# Mutations in a nanobody against a Paenibacillus YetF C-terminal domain-containing protein

The nanobody covers a mixed surface of helices, strands and loops on its target, a YetF C-terminal domain-containing protein from Paenibacillus. Aromatic and aliphatic side chains lie there among polar and charged ones. All structures and outcomes described here are computed, so they are plausible predictions that no measurement has verified.

Target sequence: MPAQIKYASLPLPLIMNGKVMDKNLEQISQTRFWLKNQIQFRGLKHFKEINLCTLDHKGRMYIVTGE

Starting nanobody: QVQLQESGGGLVQAGGSLRLSCAASRSNFIFIRTNWYRQPPGMQRELVATIDIFGDTKYADSVKGRFTISRDRARNTVYLQMNSLKPEDTGVYYCNARAIAHVDAPSEEYWGQGTQVTVSS

Co-folded model of the target and the binder:
């Protein structure tokens, strides 16, 4: 039984509509260079092909492409 | 593999301050969570402070308001600033991290070797 209501951690958007959310990268202490490397593990090369990219608190990356 | 190295321990008078450092060997790993534990003499290891991938922190009740965990990504280091130290804070302090080599990779847990903190009356 919780002593108070706590919000679960929401996935953090890193890319929306092909645009990098730089403030959110700063929050996780990462760079655009890091982000490009991470999407390359999914076979993607360009931020512009991504409609939504989020990272959760367990390091799971969710990606929706525009194609 | 990640190797964690603690430093900054030592002998300090009650009321004093120390800053512990936990340097990680791999800057390209994603640190899901980094923790500081301590083991007082003759007691079991206990969680002191936590910082997660988003920079959110949590503290043991016994250290709230006195200790601050923080992260310096450029130095690949997590710190524990310990202020208003008490003899009860004496123990071996261990850095612990859960990390992945890249997004979606399996996570692994890593431990440092520990650094001694002694707080005299």
């Amino acid at each position: 039984m919780p002593a108070q209501i706590k919000y679960a951690s929401l996935p953090l958007p890193l890319i929306m509509n092909g645009k990098v959310m730089d403030k959110n990268l700063e929050q996780i202490s990462q760079t655009r260079f890091w982000l490009k490397n991470q999407i390359q593990f999914r076979g993607l090369k360009h931020f512009k092909e991504i409609n939504l990219c989020t990272l959760d608190h367990k390091g799971r990356m969710y990606i929706v492409t525009g194609e | 593999q990640v190797q964690l190295q603690e430093s900054g321990g030592g002998l300090v008078q009650a009321g004093g301050s120390l800053r512990l450092s936990c340097a990680a060997s791999r800057s390209n790993f994603i640190f899901i969570r980094t923790n500081w534990y301590r083991q007082p003499p003759g007691m079991q290891r206990e969680l002191v402070a936590t910082i997660d991938i988003f920079g959110d922190t949590k503290y043991a009740d016994s250290v709230k308001g006195r200790f601050t965990i923080s992260r310096d990504r450029a130095r690949n280091t997590v710190y524990l600033q310990m202020n208003s130290l008490k003899p009860e804070d004496t123990g071996v302090y261990y850095c612990n991290a859960r990390a992945i080599a890249h997004v979606d990779a399996p996570s692994e847990e890593y431990w440092g070797q520990g650094t001694q903190v002694t707080v005299s009356s």

Residues are numbered sequentially along each chain, without an antibody numbering scheme. In the binder's first complementarity-determining region (CDR1), Ile30 rests on target Trp34 and Ile32 on target Lys58. In CDR2, Ile53 meets target His57, while Phe54 lies against target Leu12, Ile28, Asp56 and His57. Framework Arg73 touches target Ser29.

In CDR3, Ile100 contacts target Gly59, His102 contacts target Phe41, and Val103 sits among target Trp34, Gln38 and Met61. Binder Asp104 forms a salt bridge with target Arg42. Each candidate is made from, and compared with, the best design so far, called the baseline.

## 1. Isoleucine 53 to serine, isoleucine 100 to leucine

The predicted effect of these mutations on binding, judged against the baseline, is a reduction. The binder's two isoleucines lie against target His57 and Gly59, respectively. Serine offers less nonpolar surface and leucine branches differently, so either could loosen the fit, but the candidate cannot be placed reliably on the target.

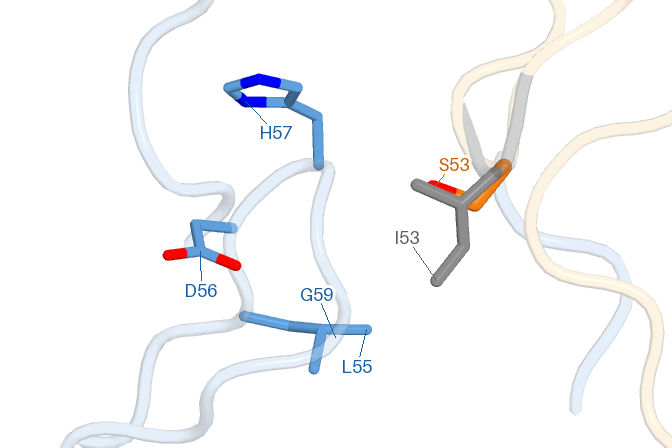
Isoleucine 53 to serine, overlaid on the baseline pose near target Leu55, His57 and Gly59, with the old side chain gray, the new one orange and target residues blue. Throughout, dashed lines are the polar contacts of just the one model drawn; the text goes by what most predictions agree on, which may be fewer bonds.

## 2. Phenylalanine 54 to asparagine, valine 103 to isoleucine

This candidate is predicted to bind the target more loosely. Its orientation is uncertain, leaving only the old contacts as a guide. Asparagine probably cannot replace the binder's aromatic ring against target Leu12 and Ile28, and isoleucine may crowd the space beside target Trp34, Gln38 and Met61.

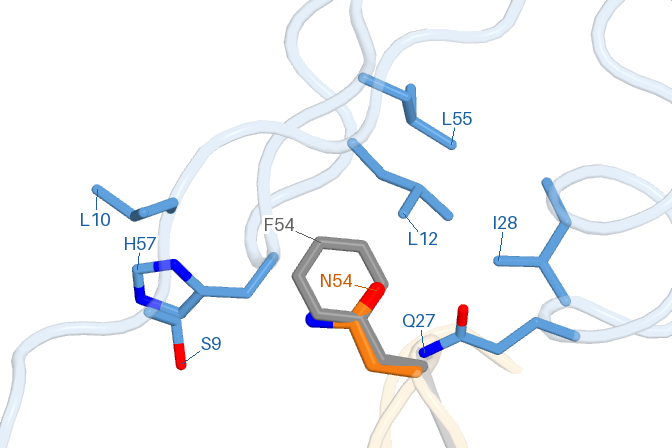
Phenylalanine 54 to asparagine, overlaid on the baseline pose near target Leu12, Ile28 and His57.

## 3. Valine 103 to threonine, aspartate 104 to glycine

With these mutations, the modelled binder appears to bind less tightly. Threonine brings a hydroxyl to where valine meets target Trp34 and Met61, and glycine removes the carboxylate that pairs with target Arg42. Both are plausible costs, although no dependable complex emerges to distinguish them.

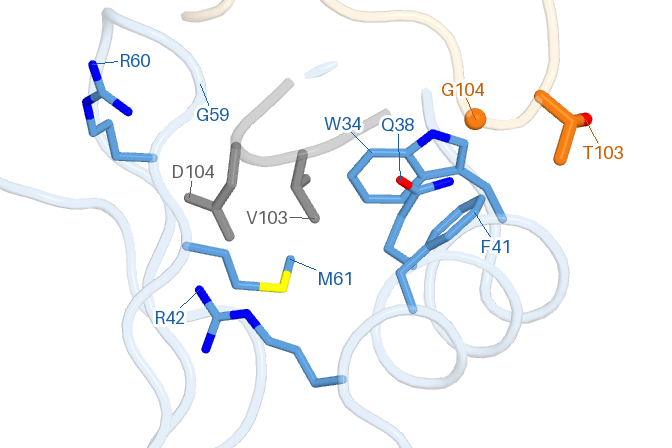
Valine 103 to threonine and aspartate 104 to glycine, overlaid on the baseline pose near target Trp34, Arg42 and Met61.

## 4. Isoleucine 32 to serine, histidine 102 to glutamine

Relative to the baseline, the computed effect is a reduction in binding. Binder Ile32 leans on target Lys58, whose long side chain offers hydrocarbon surface, and binder His102 on target Phe41. A small polar serine and a ringless glutamine may cover these partners less well, though their placement is unresolved.

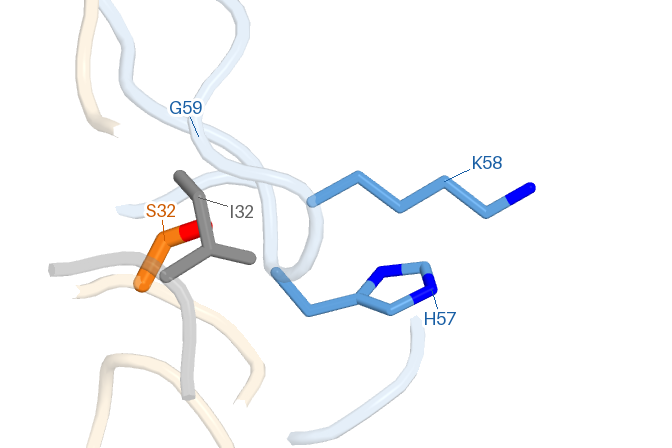
Isoleucine 32 to serine beside target His57, Lys58 and Gly59.

## 5. Phenylalanine 54 to tyrosine, isoleucine 100 to valine

This pair is expected to make binding looser. Tyrosine adds a hydroxyl that may be hard to accommodate near target Leu12 and Ile28, while valine shortens the side chain touching target Gly59. Both mutations are conservative, yet the candidate has no convincing bound arrangement.

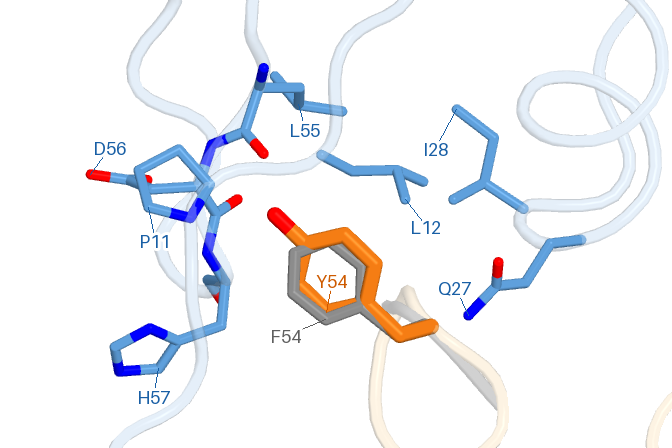
Phenylalanine 54 to tyrosine, overlaid on the baseline pose near target Leu12, Ile28 and Asp56.

## 6. Aspartate 52 to leucine, isoleucine 53 to leucine

With these CDR2 mutations, the modelled binder appears to bind more tightly, and it becomes the baseline. Binder Leu53 keeps the contact with target His57 and also reaches target Ile28 and Leu55, suggesting that branching farther from the backbone suits this nonpolar patch. Binder position 52 has no stable contact before or after, but could contribute indirectly.

Elsewhere, binder Asn28 gains a backbone hydrogen bond to target Trp34, and framework Arg71 bonds to the backbone of target Gln27 and rests on target Ser29. In exchange, binder Val103 leaves target Trp34, and binder Asp104 loses its hydrogen bonds to the target backbone at Gly59 and Met61.

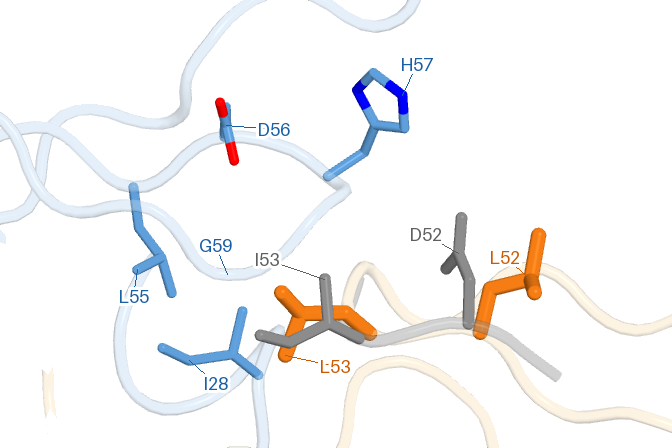
Aspartate 52 to leucine and isoleucine 53 to leucine, with target Ile28, Leu55 and His57.

## 7. Serine 27 to glycine, phenylalanine 54 to tryptophan

The predicted effect on binding, judged against the new baseline, is a large reduction. Binder Ser27 only grazes target Gln30 and Trp34, whereas binder Phe54 now adds a backbone hydrogen bond with target Gln27 to its packing. Tryptophan may be too bulky there, and glycine may make CDR1 too flexible. No reliable structure supports a choice between them.

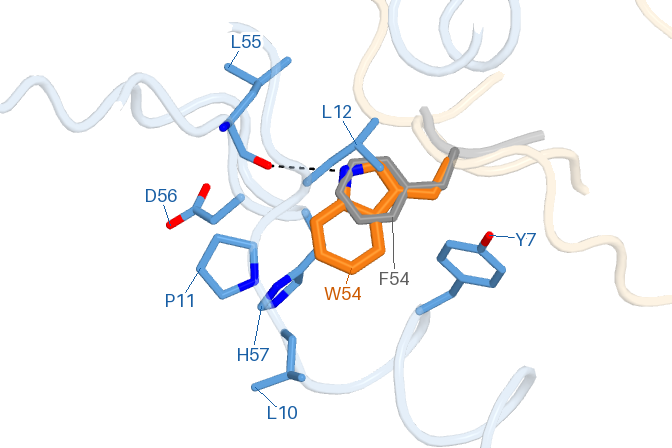
Phenylalanine 54 to tryptophan beside target Leu12, Asp56 and His57.

## 8. Isoleucine 30 to tryptophan, phenylalanine 54 to leucine

This candidate is predicted to bind far more loosely. Binder Ile30 already touches target Trp34, so a large indole may not fit in its place. Leucine keeps binder position 54 hydrophobic but lacks the flat ring that spans target Leu12, Ile28 and His57. Where the new side chains settle is unclear.

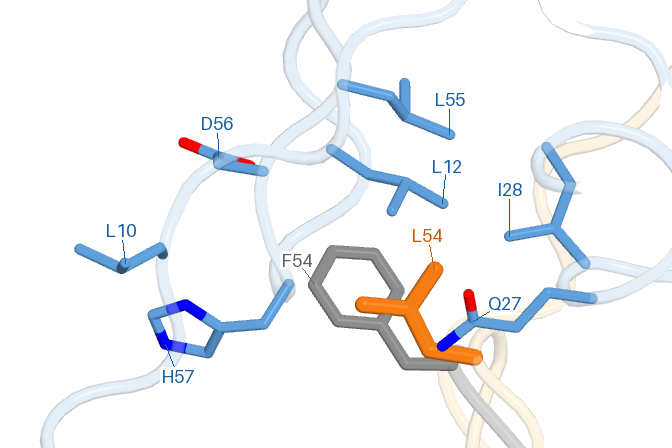
Phenylalanine 54 to leucine, overlaid on the baseline pose near target Leu12, Ile28 and His57.

## 9. Serine 27 to alanine, leucine 53 to aspartate

With these mutations, the modelled binder appears to bind much less tightly. Aspartate would place a charge against target Ile28 and Leu55, where shedding its water should be costly. That seems a likelier cause than alanine at the lightly engaged binder position 27, but neither mutation is tested alone and the new contacts are unknown.

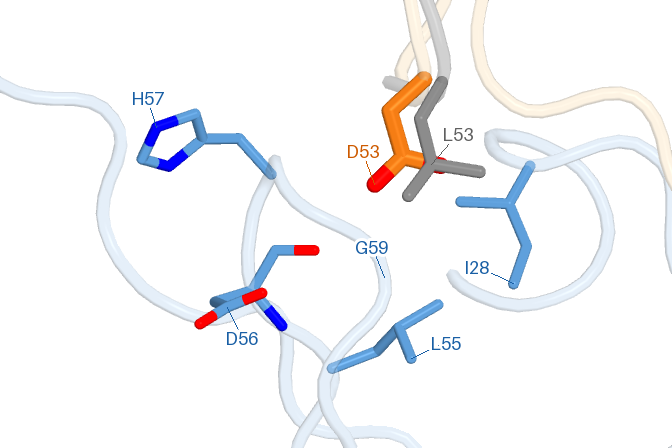
Leucine 53 to aspartate, overlaid on the baseline pose near target Ile28, Leu55 and His57.

## 10. Asparagine 28 to aspartate, alanine 105 to aspartate

The computed effect of the two aspartates is a reduction in binding. Binder Asp28 retains the backbone hydrogen bond to target Trp34, and binder position 105 still has no lasting contact, so the mutated sites do not explain the result. Elsewhere, binder Arg71 stops resting on target Ser29, and binder Val103 trades target Arg42 for Trp34.

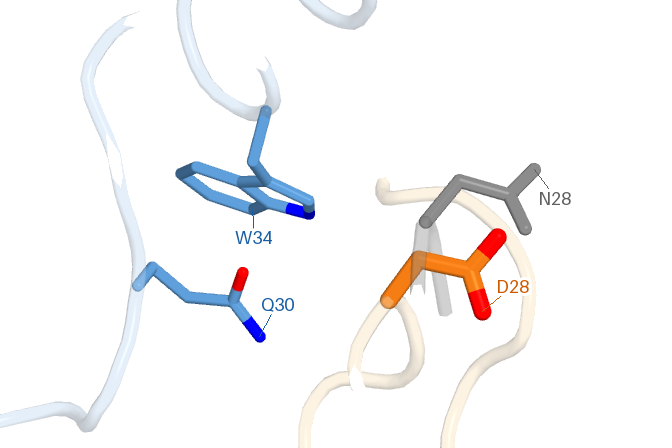
Asparagine 28 to aspartate beside target Gln30 and Trp34.

## 11. Asparagine 28 to glycine, histidine 102 to serine

This candidate is expected to hold the target more loosely. The smaller residues give up the backbone hydrogen bond to target Trp34 and the ring contact with target Phe41. Binder Arg71 also slips off target Ser29, and binder Val103 loses its hydrogen bond to target Gln38 and its contact with target Arg42. Binder Val103 regains target Trp34, and binder Asp104 again bonds to target Gly59 and Met61, apparently without making up the loss.

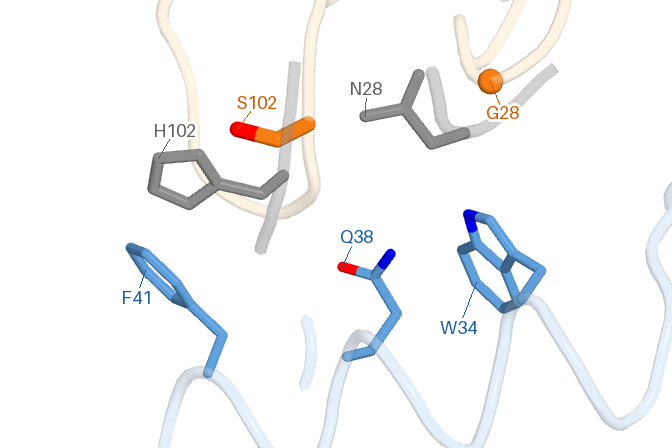
Asparagine 28 to glycine and histidine 102 to serine, with target Trp34, Gln38 and Phe41.

## 12. Phenylalanine 29 to methionine, isoleucine 32 to phenylalanine

With this pair, predicted binding is much weaker. Binder Phe29 bonds to target Gln30 through its backbone, which methionine could also do, although the ring may help shape CDR1. Phenylalanine at binder position 32 may be too large beside target Lys58. The complex is too uncertain to confirm either idea.

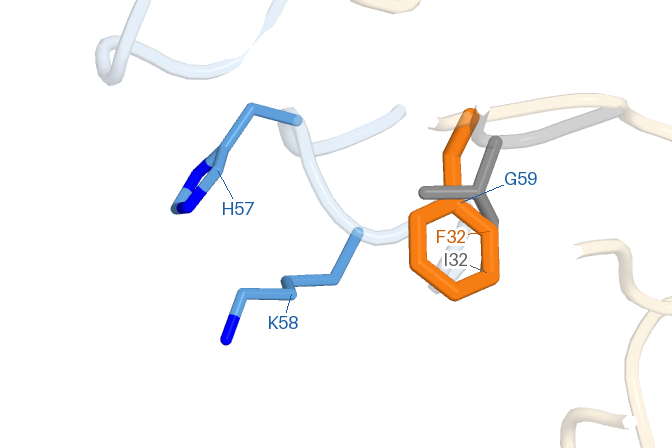
Isoleucine 32 to phenylalanine beside target His57, Lys58 and Gly59.

## 13. Serine 27 to lysine, isoleucine 32 to leucine

Against the baseline, the modelled effect is a large reduction in binding. Lysine adds length and charge where serine only brushes target Gln30 and Trp34. Leucine matches isoleucine in size but lacks its branch next to the backbone, which may matter against target Lys58. No trustworthy placement is available to check this.

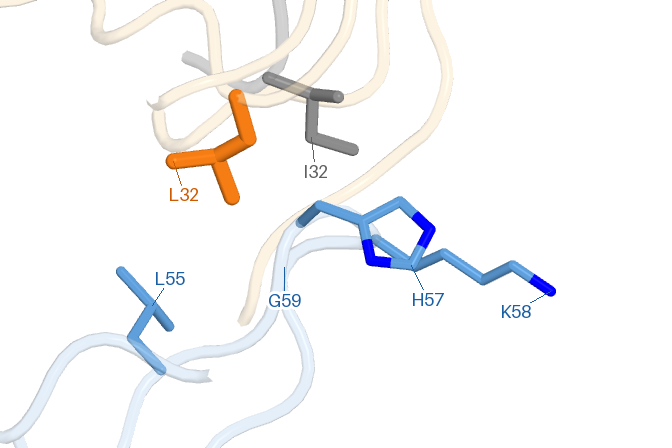
Isoleucine 32 to leucine beside target Leu55, His57 and Lys58.

## 14. Isoleucine 32 to valine, phenylalanine 54 to proline

This candidate is predicted to bind far more loosely. Valine trims one carbon from the side chain facing target Lys58. Proline is the more drastic change, removing the aromatic ring and constraining a backbone that hydrogen-bonds to target Gln27. It is the likelier cause, though the bound geometry is unresolved.

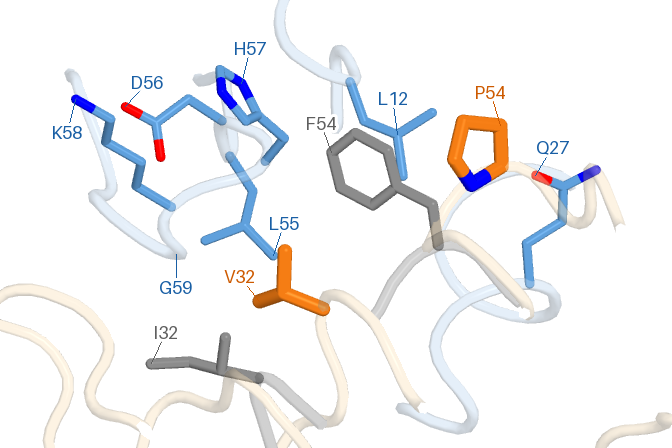
Isoleucine 32 to valine and phenylalanine 54 to proline, with target Leu12, Gln27, His57 and Lys58.

## 15. Isoleucine 30 to leucine, isoleucine 32 to valine

With these CDR1 mutations, the modelled binder appears to bind much more tightly, and both join the baseline. Binder Leu30 keeps target Trp34 and extends to target Leu55 and Gly59, while binder Val32 preserves the contact with target Lys58. The broader packing of leucine is a plausible source of the gain, but valine may contribute too. Its acceptance here also points toward proline as the difficulty in candidate 14.

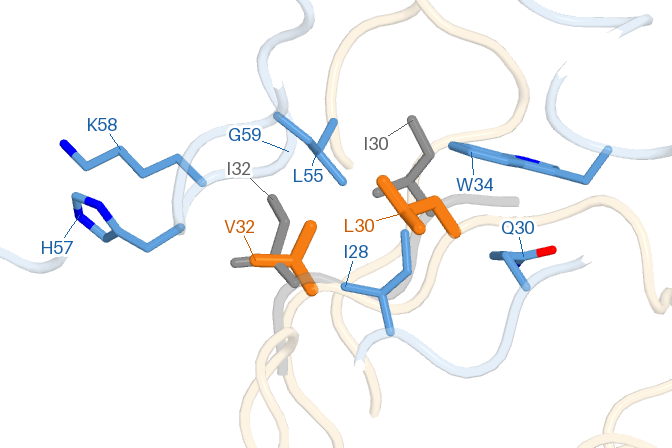
Isoleucine 30 to leucine and isoleucine 32 to valine, with target Trp34, Leu55, Lys58 and Gly59.

## 16. Histidine 102 to leucine, aspartate 104 to serine

The predicted effect on binding, judged against the updated baseline, is a large reduction. Binder Leu102 still meets target Phe41, but binder Ser104 only skims target Phe41 and Arg42, and the missing salt bridge is a likely cost. Binder Leu53, Arg71 and Val103 also lose their packing against target Leu55, Ser29 and Arg42, respectively. New hydrogen bonds to target Gln30 and Glu26, and a contact between binder Leu30 and target Ile28, do not appear to compensate.

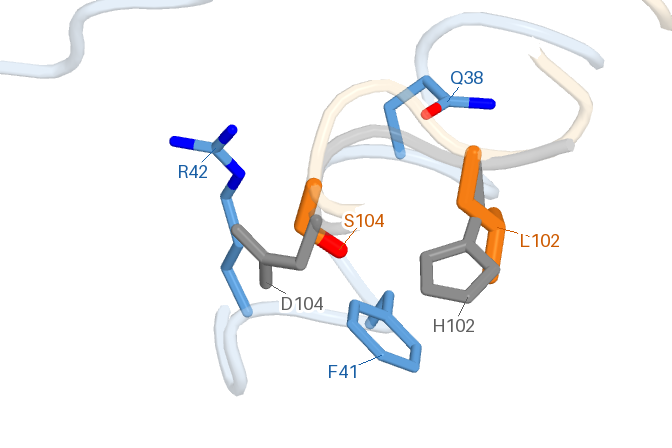
Histidine 102 to leucine and aspartate 104 to serine, with target Gln38, Phe41 and Arg42.

## 17. Aspartate 104 to serine, alanine 105 to aspartate

This candidate is expected to bind far more loosely. The negative charge moves one residue along CDR3, but binder Asp105 finds no steady partner and the salt bridge to target Arg42 disappears. Binder Val103 shifts from target Arg42 to Trp34, and binder Arg71 no longer lies against target Ser29. The exact position of the charge therefore seems to matter.

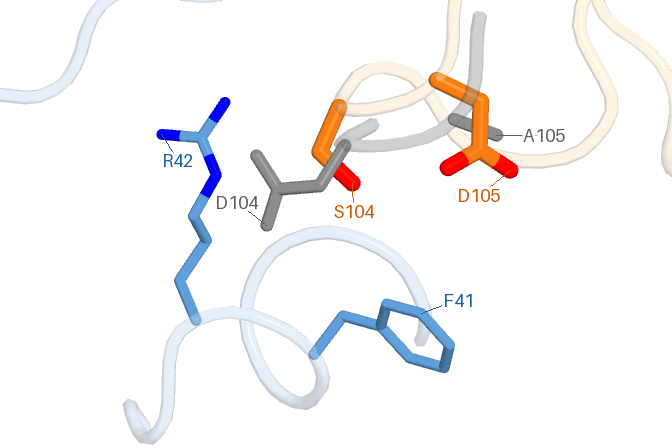
Aspartate 104 to serine and alanine 105 to aspartate, with target Phe41 and Arg42.

## 18. Asparagine 28 to aspartate, aspartate 104 to serine

With these mutations, computed binding is much weaker. In this baseline, binder Asn28 makes only glancing contact with target Trp34, while binder Asp104 pairs with target Arg42. The candidate cannot be positioned with confidence, but losing that charge pair would fit the two preceding results. The added aspartate may carry its own cost.

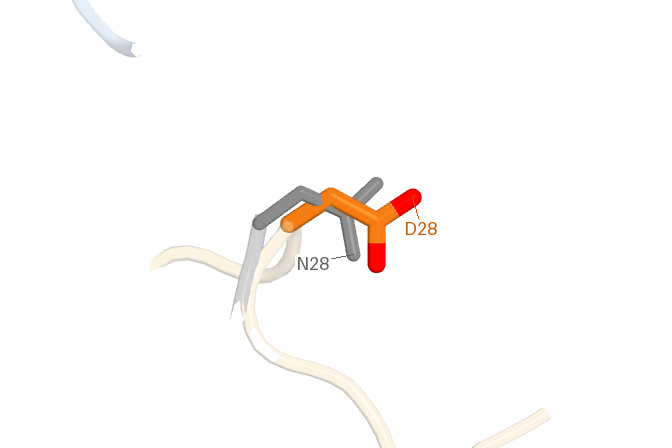
Asparagine 28 to aspartate, overlaid on the baseline pose, with no target residue close enough to draw.

## 19. Phenylalanine 29 to tyrosine, leucine 52 to glutamate

The predicted effect on binding is an improvement over the baseline, and both mutations are kept. Binder Tyr29 retains the backbone hydrogen bond to target Gln30, and binder Glu52, like the leucine before it, has no stable target contact. Both positions become more polar, but the contacts do not explain the gain.

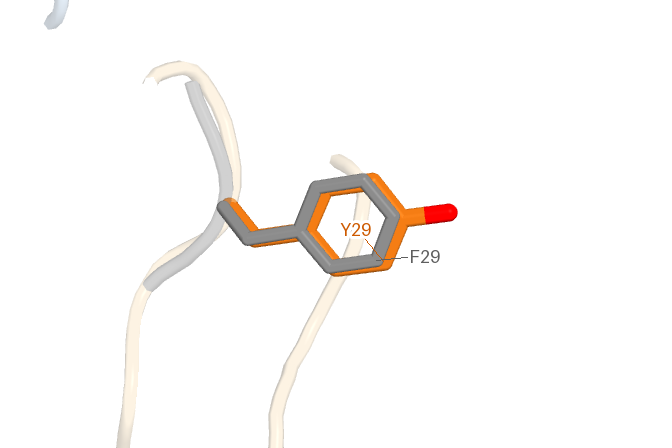
Phenylalanine 29 to tyrosine, with no target residue close enough to draw.

## The resulting design and its interface

Candidate 19 is the best design overall and is predicted to bind far more tightly than the starting nanobody. It carries Tyr29, Leu30, Val32, Glu52 and Leu53, accumulated through candidates 6, 15 and 19.

Final sequence: QVQLQESGGGLVQAGGSLRLSCAASRSNYLFVRTNWYRQPPGMQRELVATIELFGDTKYADSVKGRFTISRDRARNTVYLQMNSLKPEDTGVYYCNARAIAHVDAPSEEYWGQGTQVTVSS

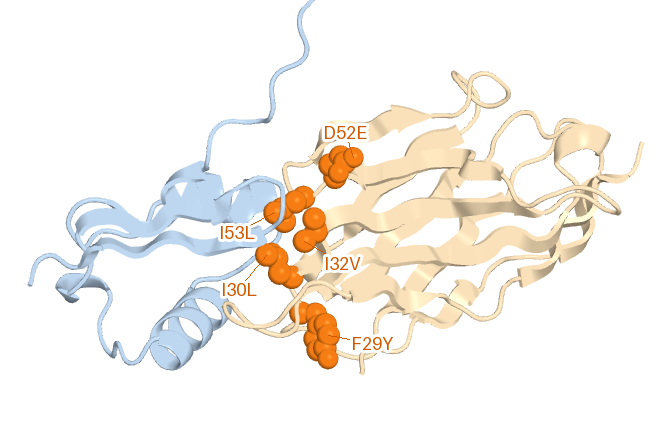
The whole final complex, with the target pale blue, the binder pale orange and side chains that differ from the start as orange spheres.

Because the mutations come in pairs, preferences at single positions remain inferences. The predictions favor a closely fitted hydrophobic center on the binder: Leu30 against target Trp34, Leu55 and Gly59; Leu53 against target Ile28, Leu55 and His57; and Phe54 across target Ser9, Leu12, Ile28, Asp56 and His57. Beside target Lys58, they favor a compact nonpolar residue branched next to the backbone, such as binder Val32.

Around this center, the binder backbone at Asn28 and Tyr29 hydrogen-bonds to target Trp34 and Gln30, and framework Arg71 and Arg73 between them engage target Gln27, Ser29 and Gln30. In CDR3, the favored arrangement keeps aliphatic Ile100 on target Gly59, the His102 ring on target Phe41, small nonpolar Val103 among target Gln38, Arg42 and Met61, and acidic Asp104 paired with target Arg42.

The predictions disfavor replacing binder Phe54, even with another aromatic residue, as well as bulky rings at binder positions 30 and 32, small polar or acidic residues at 53, and removing or displacing the charge at 104. Overall, they favor nonpolar side chains matched to the target in shape as well as size, with a carboxylate placed to meet target Arg42.